# Side-chain changes in an antibody Fv against a fungal BolA-like protein

A loop histidine marks the site on this fungal BolA-like protein, hydrogen-bonding to the backbone of the antibody's light-chain CDR3. Beside it lie a helical face, exposed strands and a glycine-rich loop. All structures and effects described here are computed, and none has been confirmed by experiment.

Target sequence: MFRTALRPPGRRWLSVAMDSYEQKIFDKLQAQFEPTKLEVKDVSGGCGSMFAILVESNKFKGIPMIKQHRLVNEVLKDDIAQWHGIQLRTKAA

Starting Fv: VH: QVQLVQSGAEVKKPGASVKVSCKASGYTFNNNFIHWVRQAPGQGLEWMGRIHELVDVTKYAPRLQDRVTMTRDTSTSTVYMELSSLRSEDTAVYYCARDDFALGGGLVYWGQGTTVTVSS VL: DVVMTQSPLSLPVTLGQPASISCKSSQSLVLRDGKNSLNWFQQRPGQSPRRLIYEASNRDSGVPDRFSGSGSGTDFTLKISRVEAEDVGVYYCMQSYSILLTFGQGTRLEIK

This is the structural model for those sequences.
Amino acid sequence: MFRTALRPPGRRWLSVAMDSYEQKIFDKLQAQFEPTKLEVKDVSGGCGSMFAILVESNKFKGIPMIKQHRLVNEVLKDDIAQWHGIQLRTKAA
Amino acid sequence: QVQLVQSGAEVKKPGASVKVSCKASGYTFNNNFIHWVRQAPGQGLEWMGRIHELVDVTKYAPRLQDRVTMTRDTSTSTVYMELSSLRSEDTAVYYCARDDFALGGGLVYWGQGTTVTVSS
Amino acid sequence: DVVMTQSPLSLPVTLGQPASISCKSSQSLVLRDGKNSLNWFQQRPGQSPRRLIYEASNRDSGVPDRFSGSGSGTDFTLKISRVEAEDVGVYYCMQSYSILLTFGQGTRLEIK
């Protein structure tokens, strides 16, 4: 009886670990906001040009959502300049 | 519903500037890019550039970058496109348009257009 | 710059017959996940452009199912299975692979 080593065909598995550019964005946000929750995902199929980002941080306490978004976008503005888009969620921790 | 409403038609002389506005409503004006696209009479569509709704991030078409400036006013949810040193070939309808990343990017919502006539 | 080339530029069609429009890009528009950053727009006379198709083959909400998009990489096609009078207008492809967006020249569809 064979145990086949082949994976089912079809979907490529997305990396469990972030790629190097995703990690760069993650590190920048980690340093700036000391988040309690941080997610950074390239949703452009690996182009490095469209990101979904979640930042939960105590640094957002008492700050309206639009201002929380401004803080994040300002940190990332040189990166956003090269992106097709950003999907951003922020939450006060 | 998302709406983009543009300022009215303009008639300008060569060498002047024009500033067209695009007021957004029906969504939270924060994380999107607003694009400008123009169309000369009987011609195709030409992308001019884009501006981020919240931060000072712009990108301009190389052919126009020396003459185009895009700005925004977040308190009124309005973007502006200013084209300087106008020439007769700048006669066109100018559109603003918004992408939507949940719908694959691209220019999903369009303003009604603003006719700019440059007459010598 | 990514150059988008449409053919034909003028497309007279008999009412009720199919129509087909080709769009070719100077470079691949395919992303790693297999999606194509290619859009189709319709512009009826006197109106703003309206997006019909995104990611090469996905219809936007409210677009009749007689419109379909296909293709991958550099070669794309918009098809109208049965042309109706309201379909008169100019059709544009646009790539959104680059942040510098570019359009095809347009295809004018007319009822003959």
């Amino acid at each position: 009886m064979f145990r086949t080593a082949l994976r089912p065909p079809g979907r490529r598995w997305l990396s469990v670990a972030m790629d190097s550019y995703e990690q760069k964005i993650f590190d920048k946000l980690q340093a700036q906001f000391e988040p309690t929750k941080l997610e950074v995902k390239d949703v452009s199929g690996g182009c490095g040009s469209m990101f979904a980002i979640l930042v939960e941080s105590n640094k957002f306490k008492g700050i309206p959502m639009i201002k929380q978004h401004r803080l994040v976008n300002e940190v990332l503005k040189d990166d956003i300049a090269q992106w097709h888009g950003i999907q951003l969620r922020t939450k006060a921790a | 519903q998302v709406q983009l409403v543009q300022s009215g038609a303009e008639v300008k002389k060569p060498g002047a500037s024009v500033k067209v506005s695009c007021k957004a409503s029906g969504y939270t004006f924060n994380n999107n890019f607003i694009h400008w696209v123009r169309q000369a009479p009987g011609q195709g569509l030409e992308w001019m550039g884009r501006i981020h709704e919240l931060v000072d991030v712009t990108k301009y078409a190389p052919r126009l970058q020396d003459r185009v400036t895009m700005t925004r006013d977040t308190s009124t949810s309005t973007v502006y496109m200013e084209l300087s040193s106008l020439r007769s070939e700048d006669t066109a309808v100018y559109y603003c348009a918004r992408d939507d990343f949940a719908l694959g990017g691209g220019l999903v919502y369009w303003g009604q257009g603003t006719t700019v006539t440059v007459s010598s | 710059d990514v150059v988008m080339t449409q053919s034909p530029l003028s497309l007279p069609v008999t009412l009720g017959q199919p129509a087909s429009i080709s769009c070719k890009s100077s470079q691949s528009l395919v992303l790693r996940d297999g999606k194509n950053s290619l859009n189709w727009f319709q512009q009826r006379p006197g109106q703003s452009p309206r997006r019909l198709i995104y990611e090469a083959s996905n219809r936007d909400s409210g677009v009749p199912d007689r419109f379909s998009g296909s293709g991958s990489g550099t070669d794309f096609t918009l098809k109208i299975s049965r042309v109706e009078a309201e379909d008169v207008g100019v059709y544009y492809c646009m790539q959104s692979y680059s942040i510098l967006l570019t359009f095809g020249q347009g295809t004018r569809l007319e009822i003959k």

Residues are numbered sequentially along each chain. Initially, heavy-chain CDR1 and CDR2 cover the target's helical face from Ile66 to Ala81, heavy-chain CDR3 meets the strands, and the light chain spans target His84 and the Gly45–Cys47 loop. Each design is built on the best design so far and compared with it.

## Heavy-chain R50T + light-chain R32G

R50T + R32G likely disfavors complex formation strongly. Heavy-chain Arg50 hydrogen-bonds to the backbone of target Ala81 and Trp83, while light-chain Arg32 lies against target Gly45 and Gly46, bonding to Gly45 backbone to backbone. The variant cannot be placed reliably. Threonine may be too short to replace arginine's bonds, and glycine may loosen the light-chain loop.

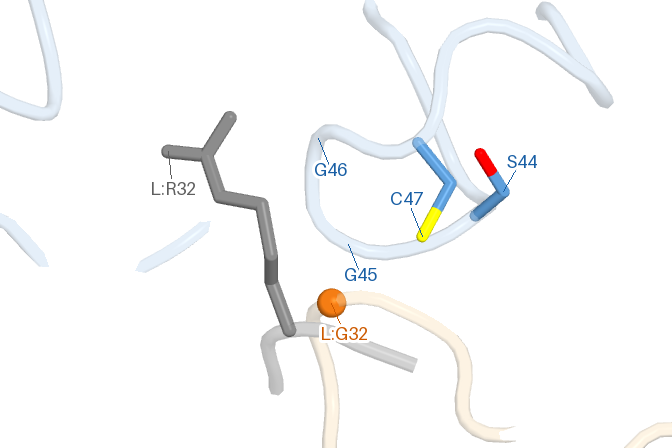
Light-chain R32G near target Ser44 to Cys47, with the old side chain gray, the new one orange and target residues blue. Each close-up shows one of several predicted models, with close polar atoms joined by dashes; a bond that most other predictions lack is treated as absent in the text.

## Heavy-chain F33D + F101L

Computed against the starting design, F33D + F101L is strongly negative for binding. Heavy-chain Phe33 originally rests on target Ile80, and heavy-chain Phe101 on target Met50, Gly85 and Gln87. No dependable arrangement emerges afterward. A carboxylate beside a hydrocarbon side chain and the loss of aromatic surface could both contribute.

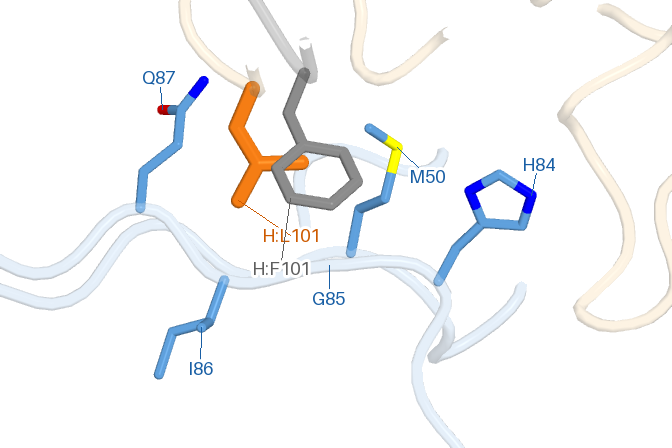
Heavy-chain F101L with target Met50 and His84 to Gln87.

## Heavy-chain F33T + light-chain I99H

With F33T + I99H, predicted binding comes out far weaker than for the starting design. Polar residues replace heavy-chain Phe33, against target Ile80, and light-chain Ile99, against target Gln82 and His84. Lost hydrophobic packing is a plausible cause, although the new geometry is too uncertain to read.

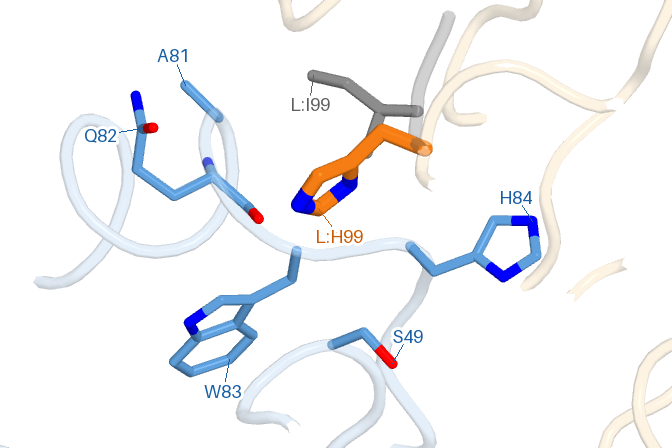
Light-chain I99H with target Ser49 and Ala81 to His84.

## Heavy-chain L54I + V57I

The L54I + V57I variant's engagement with the target likely remains steady. Heavy-chain Ile54 keeps leucine's packing against target His69 and Arg70 but loses the Ile66 contact and a backbone hydrogen bond to Arg70. Heavy-chain Ile57 covers target Lys77, Ile80 and Ala81, as valine does. These conservative changes seem tolerated together, and the starting design stays in place.

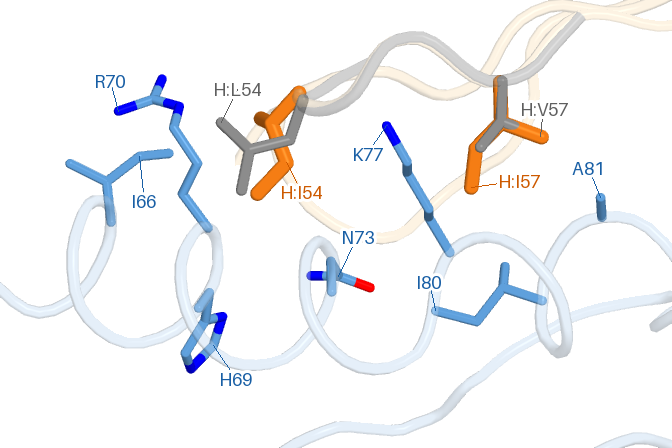
Heavy-chain L54I + V57I with target Ile66, His69, Arg70, Lys77, Ile80 and Ala81.

## Heavy-chain F101Q + light-chain I99L

With F101Q + I99L, the binder is expected to bind more tightly, and both changes carry forward. Heavy-chain Gln101 only grazes target Met50 and Gln87, where phenylalanine packs, and light-chain Leu31 loses target Cys47. Light-chain Leu99 retains the contacts with target Gln82 and His84. The contacts do not explain the gain, though leucine's branching may fit this surface better.

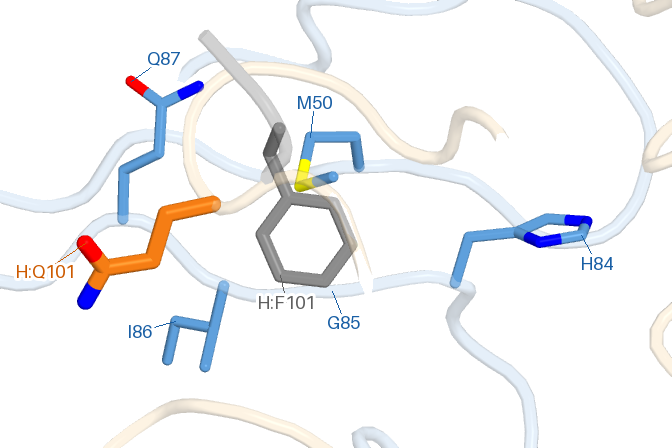
Heavy-chain F101Q with target Met50 and His84 to Gln87.

## Heavy-chain L103Y + light-chain L99T

For mutant L103Y + L99T, predicted target binding is diminished. Heavy-chain Leu103 brushes target Val43 and Met50, whereas tyrosine finds no lasting contact. Light-chain Thr99 keeps target His84 but loses Gln82, suggesting that a small polar side chain covers this patch less well.

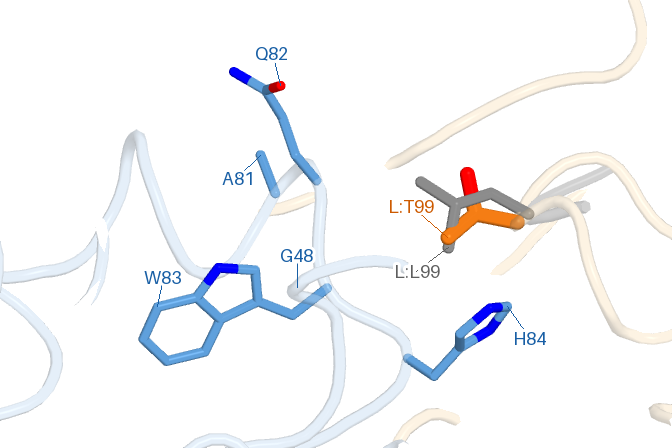
Light-chain L99T with target Gly48 and Ala81 to His84.

## Heavy-chain L54W + V57Q

L54W + V57Q likely disfavors complex formation by a wide margin. Heavy-chain Trp54 packs against target Arg70 and Glu74 and hydrogen-bonds to Glu74, giving up leucine's contacts with Ile66 and His69 and the backbone bond to Arg70. Heavy-chain Gln57 keeps target Lys77 and Ala81. Nearby, heavy-chain His52 and Val55 gain packing, while heavy-chain Asn31 loses target Leu88. The bulky indole may shift the loop, although glutamine's polarity could also matter.

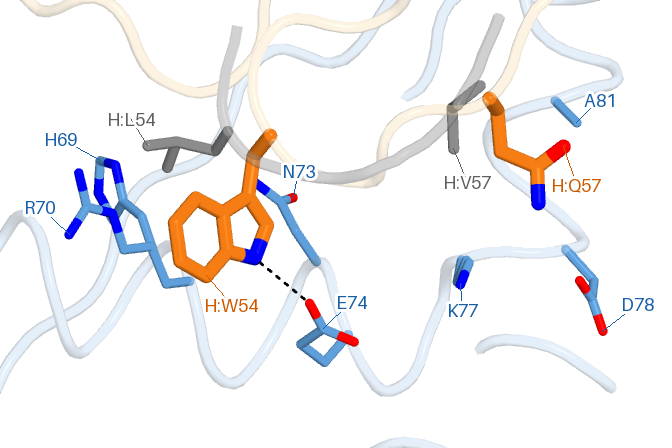
Heavy-chain L54W + V57Q with target His69, Arg70, Glu74, Lys77 and Ala81.

## Heavy-chain F33L + light-chain L99I

Computed against the best design so far, F33L + L99I is strongly negative for binding. Beforehand, heavy-chain Phe33 spans target Ile80, His84 and Gly85, and light-chain Leu99 meets target Gln82 and His84. The variant has no trustworthy placement. Since both replacements remain hydrophobic, shape probably matters at one or both positions.

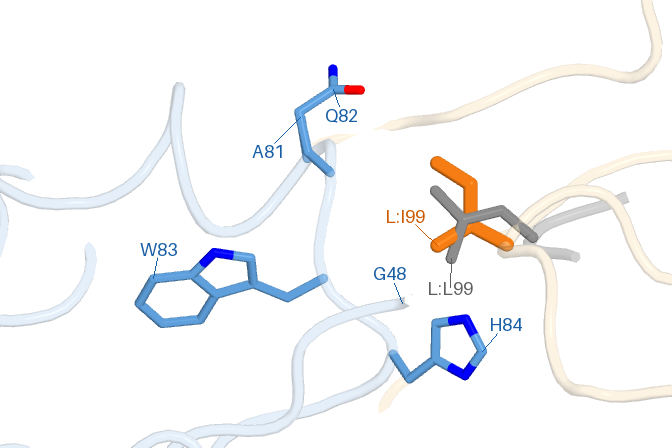
Light-chain L99I with target Gly48 and Ala81 to His84.

## Heavy-chain L103E + light-chain L99I

With L103E + L99I, modelled binding comes out weaker than for the best design so far. Heavy-chain Glu103 still skims target Val43 but no longer Met50. Light-chain Ile99 keeps target Gln82 and His84, and light-chain Ser98 gains a backbone hydrogen bond to that histidine. These contacts offer little explanation; the added charge or the altered branching may be responsible.

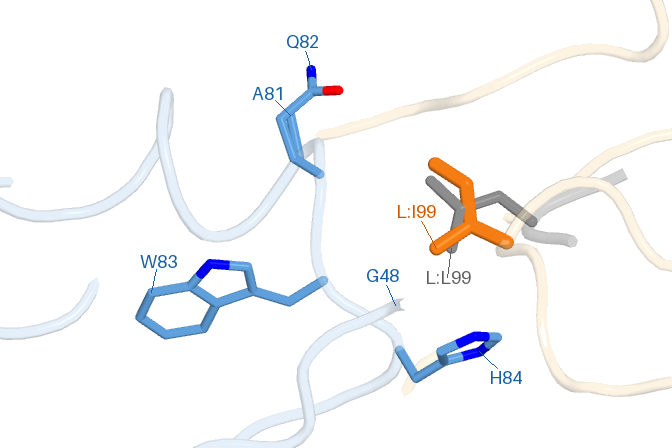
Light-chain L99I beside target Gln82, Trp83 and His84.

## Heavy-chain N30F + light-chain Y97T

The N30F + Y97T variant's engagement with the target likely fades. Heavy-chain Phe30 trades asparagine's hydrogen bond to target His69 for packing against Ile66. Light-chain Thr97 keeps its backbone bond to target His84 but lacks tyrosine's contact with Cys47. Heavy-chain Phe33 also loses target His84 and Gly85. Together these losses seem to outweigh a new bond from heavy-chain Gln101 to the target His84 backbone.

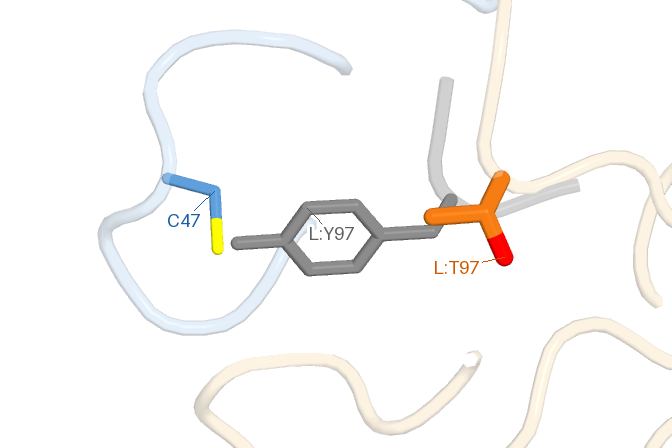
Light-chain Y97T with target Cys47.

## Heavy-chain A102T + light-chain S98Q

With A102T + S98Q, the binder is expected to bind less tightly. Heavy-chain residue 102 keeps a marginal contact with target Met50 and loses one with Gln87, while light-chain residue 98 only grazes target His84 in either form. The cost may be indirect: heavy-chain Asn31 and Phe33 lose target Leu88 and His84, respectively, and light-chain Arg32 loses its backbone bond to target Gly45.

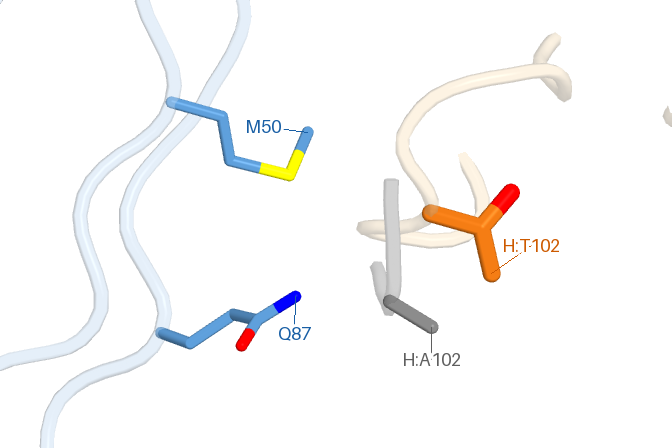
Heavy-chain A102T with target Met50 and Gln87.

## Light-chain S98D + L99D

For mutant S98D + L99D, predicted target binding is greatly diminished. Light-chain Ser98 lightly touches target His84, and light-chain Leu99 covers target Gln82 and His84. With aspartates, no reliable complex emerges. Adjacent carboxylates are probably costly to strip of water and poor substitutes for leucine's nonpolar surface.

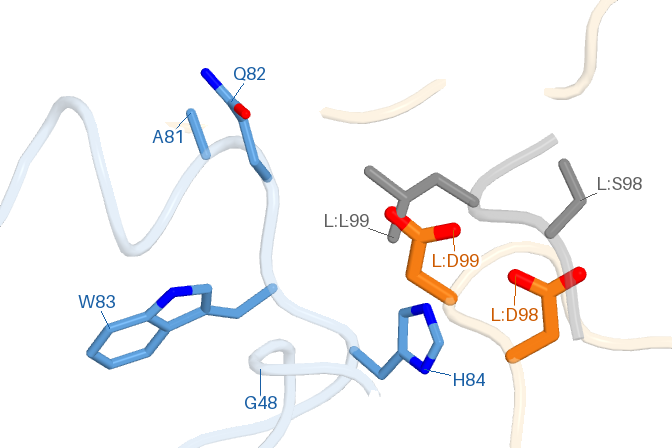
Light-chain S98D + L99D with target Gly48 and Ala81 to His84.

## Heavy-chain Q101F + light-chain K35R

Q101F + K35R likely favors complex formation, and both changes carry forward. In place of glutamine's glancing contacts, the restored heavy-chain Phe101 lies across target Val43, Met50, Phe51, Ala52, Gly85, Ile86 and Gln87, a largely nonpolar patch suited to a flat ring. Light-chain Arg35 hydrogen-bonds to the target Val43 backbone, whereas lysine has no stable contact. Either gain may help offset the lost bond from light-chain Arg32 to target Gly45 and the lost packing of light-chain Tyr97 on target Cys47.

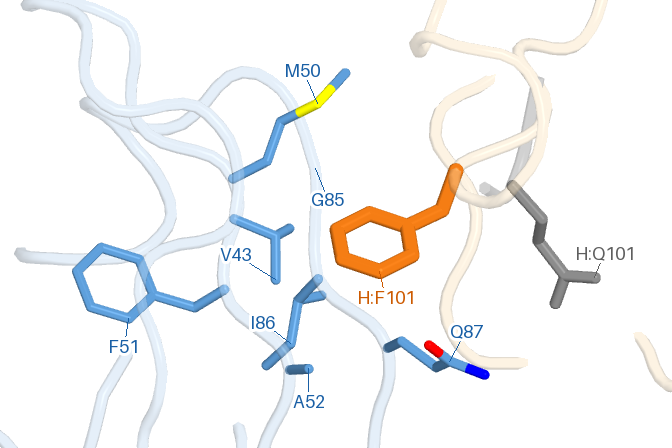
Heavy-chain Q101F with target Val43, Met50 to Ala52 and Gly85 to Gln87.

## Light-chain R32I + S96T

Computed against the best design so far, R32I + S96T is negative for binding. Light-chain Ile32 packs against target Gly45 and Gly46, which arginine now only brushes, and light-chain Thr96 preserves serine's backbone bond to target His84. The contacts do not account for the decline.

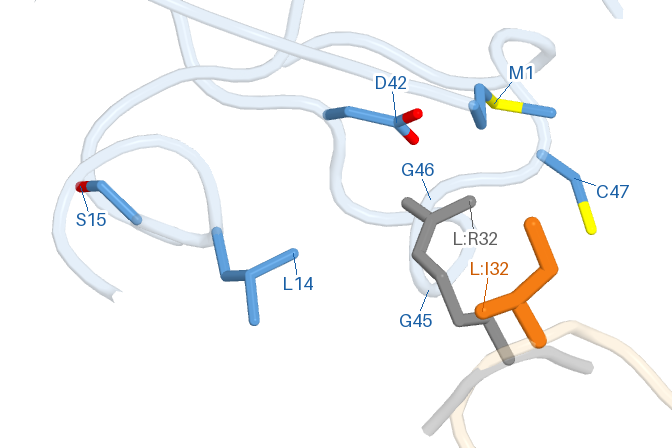
Light-chain R32I with target Asp42 and Gly45 to Cys47.

## Heavy-chain H52F + V57I

With H52F + V57I, predicted binding comes out stronger than for the best design so far, and both changes are kept. Heavy-chain Phe52 settles against target Asn73, Ile80 and Ile86, which histidine scarcely reaches. Heavy-chain Ile57 retains target Lys77, Ile80 and Ala81. Meanwhile, heavy-chain Phe33 loses target Gly85, and heavy-chain Leu54 its backbone bond to target Arg70. A larger, less polar ring plausibly suits the target isoleucines, but its effect is not separated from that of V57I.

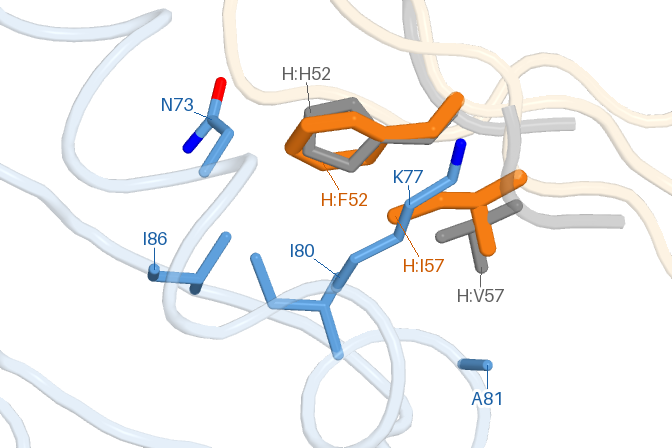
Heavy-chain H52F + V57I with target Asn73, Lys77, Ile80, Ala81 and Ile86.

## Heavy-chain F29Y + L103I

The F29Y + L103I variant's engagement with the target likely remains steady, and neither change is kept. Before and after, heavy-chain residue 29 only skims target Ile66, and heavy-chain residue 103 makes no persistent contact. Heavy-chain Phe101 exchanges target Gln87 for His84. Conservative changes at the rim appear to matter little here.

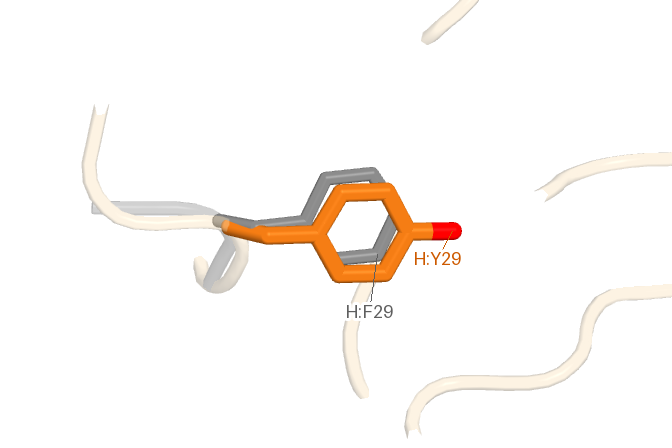
Heavy-chain F29Y, with no target residue near enough to be drawn.

## Light-chain S98I + L99D

With S98I + L99D, the binder is expected to bind far less tightly. Light-chain Ile98, like serine, hardly meets target His84. Light-chain Asp99 replaces leucine's packing on target Gln82 and His84 with faint contacts along Ala81 to His84. Both designs containing L99D fare much worse, which points toward the aspartate, although each also changes its neighbor.

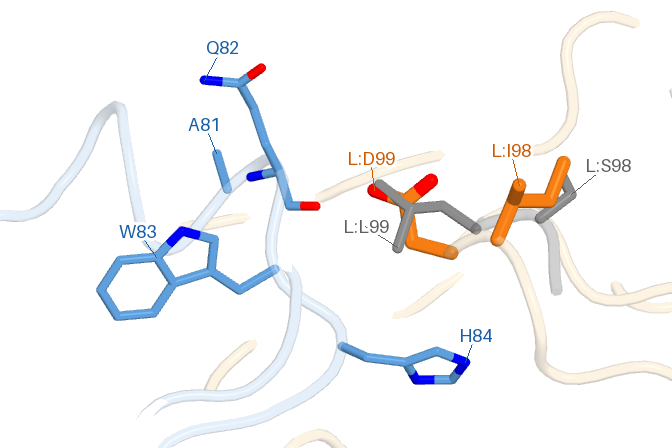
Light-chain S98I + L99D with target Ala81 to His84.

## Heavy-chain H52F + V57I with light-chain K35R + I99L

The best design overall carries these four changes, with heavy-chain Phe101 as at the start. Its predicted binding is far better than that of the starting design, and its interface is modelled with confidence.

Final Fv: VH: QVQLVQSGAEVKKPGASVKVSCKASGYTFNNNFIHWVRQAPGQGLEWMGRIFELVDITKYAPRLQDRVTMTRDTSTSTVYMELSSLRSEDTAVYYCARDDFALGGGLVYWGQGTTVTVSS VL: DVVMTQSPLSLPVTLGQPASISCKSSQSLVLRDGRNSLNWFQQRPGQSPRRLIYEASNRDSGVPDRFSGSGSGTDFTLKISRVEAEDVGVYYCMQSYSLLLTFGQGTRLEIK

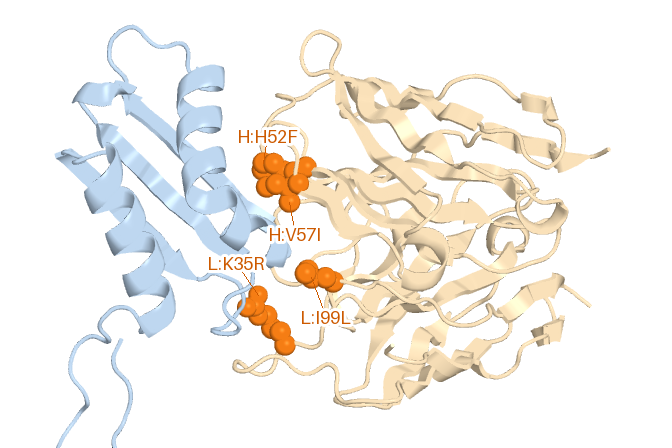
The whole final complex, with the target pale blue, the binder pale orange and side chains that differ from the start as orange spheres.

## What the predictions favor

The predictions favor aromatic rings over the target's nonpolar surface: heavy-chain Phe33 on target Ile80 and His84, heavy-chain Phe52 on target Ile80 and Ile86, and heavy-chain Phe101 across the strands around target Met50 and Gly85. Medium-sized aliphatic residues suit the flanks, with heavy-chain Leu54 and Ile57 along the helical face and light-chain Leu99 against target Gln82 and His84.

The favored design also keeps its polar anchors. Heavy-chain Asn30 and Asn31 hydrogen-bond to target His69, heavy-chain Arg50 reaches the backbone of target Ala81 and Trp83, and the backbone of light-chain Ser96 and Tyr97 holds target His84.

Because the changes come in pairs, preferences at single positions remain inferences. With that limit, the predictions argue against replacing the ring at heavy-chain 33, shortening heavy-chain Arg50, putting a bulky ring at heavy-chain 54, or placing a polar side chain, especially aspartate, at light-chain 99.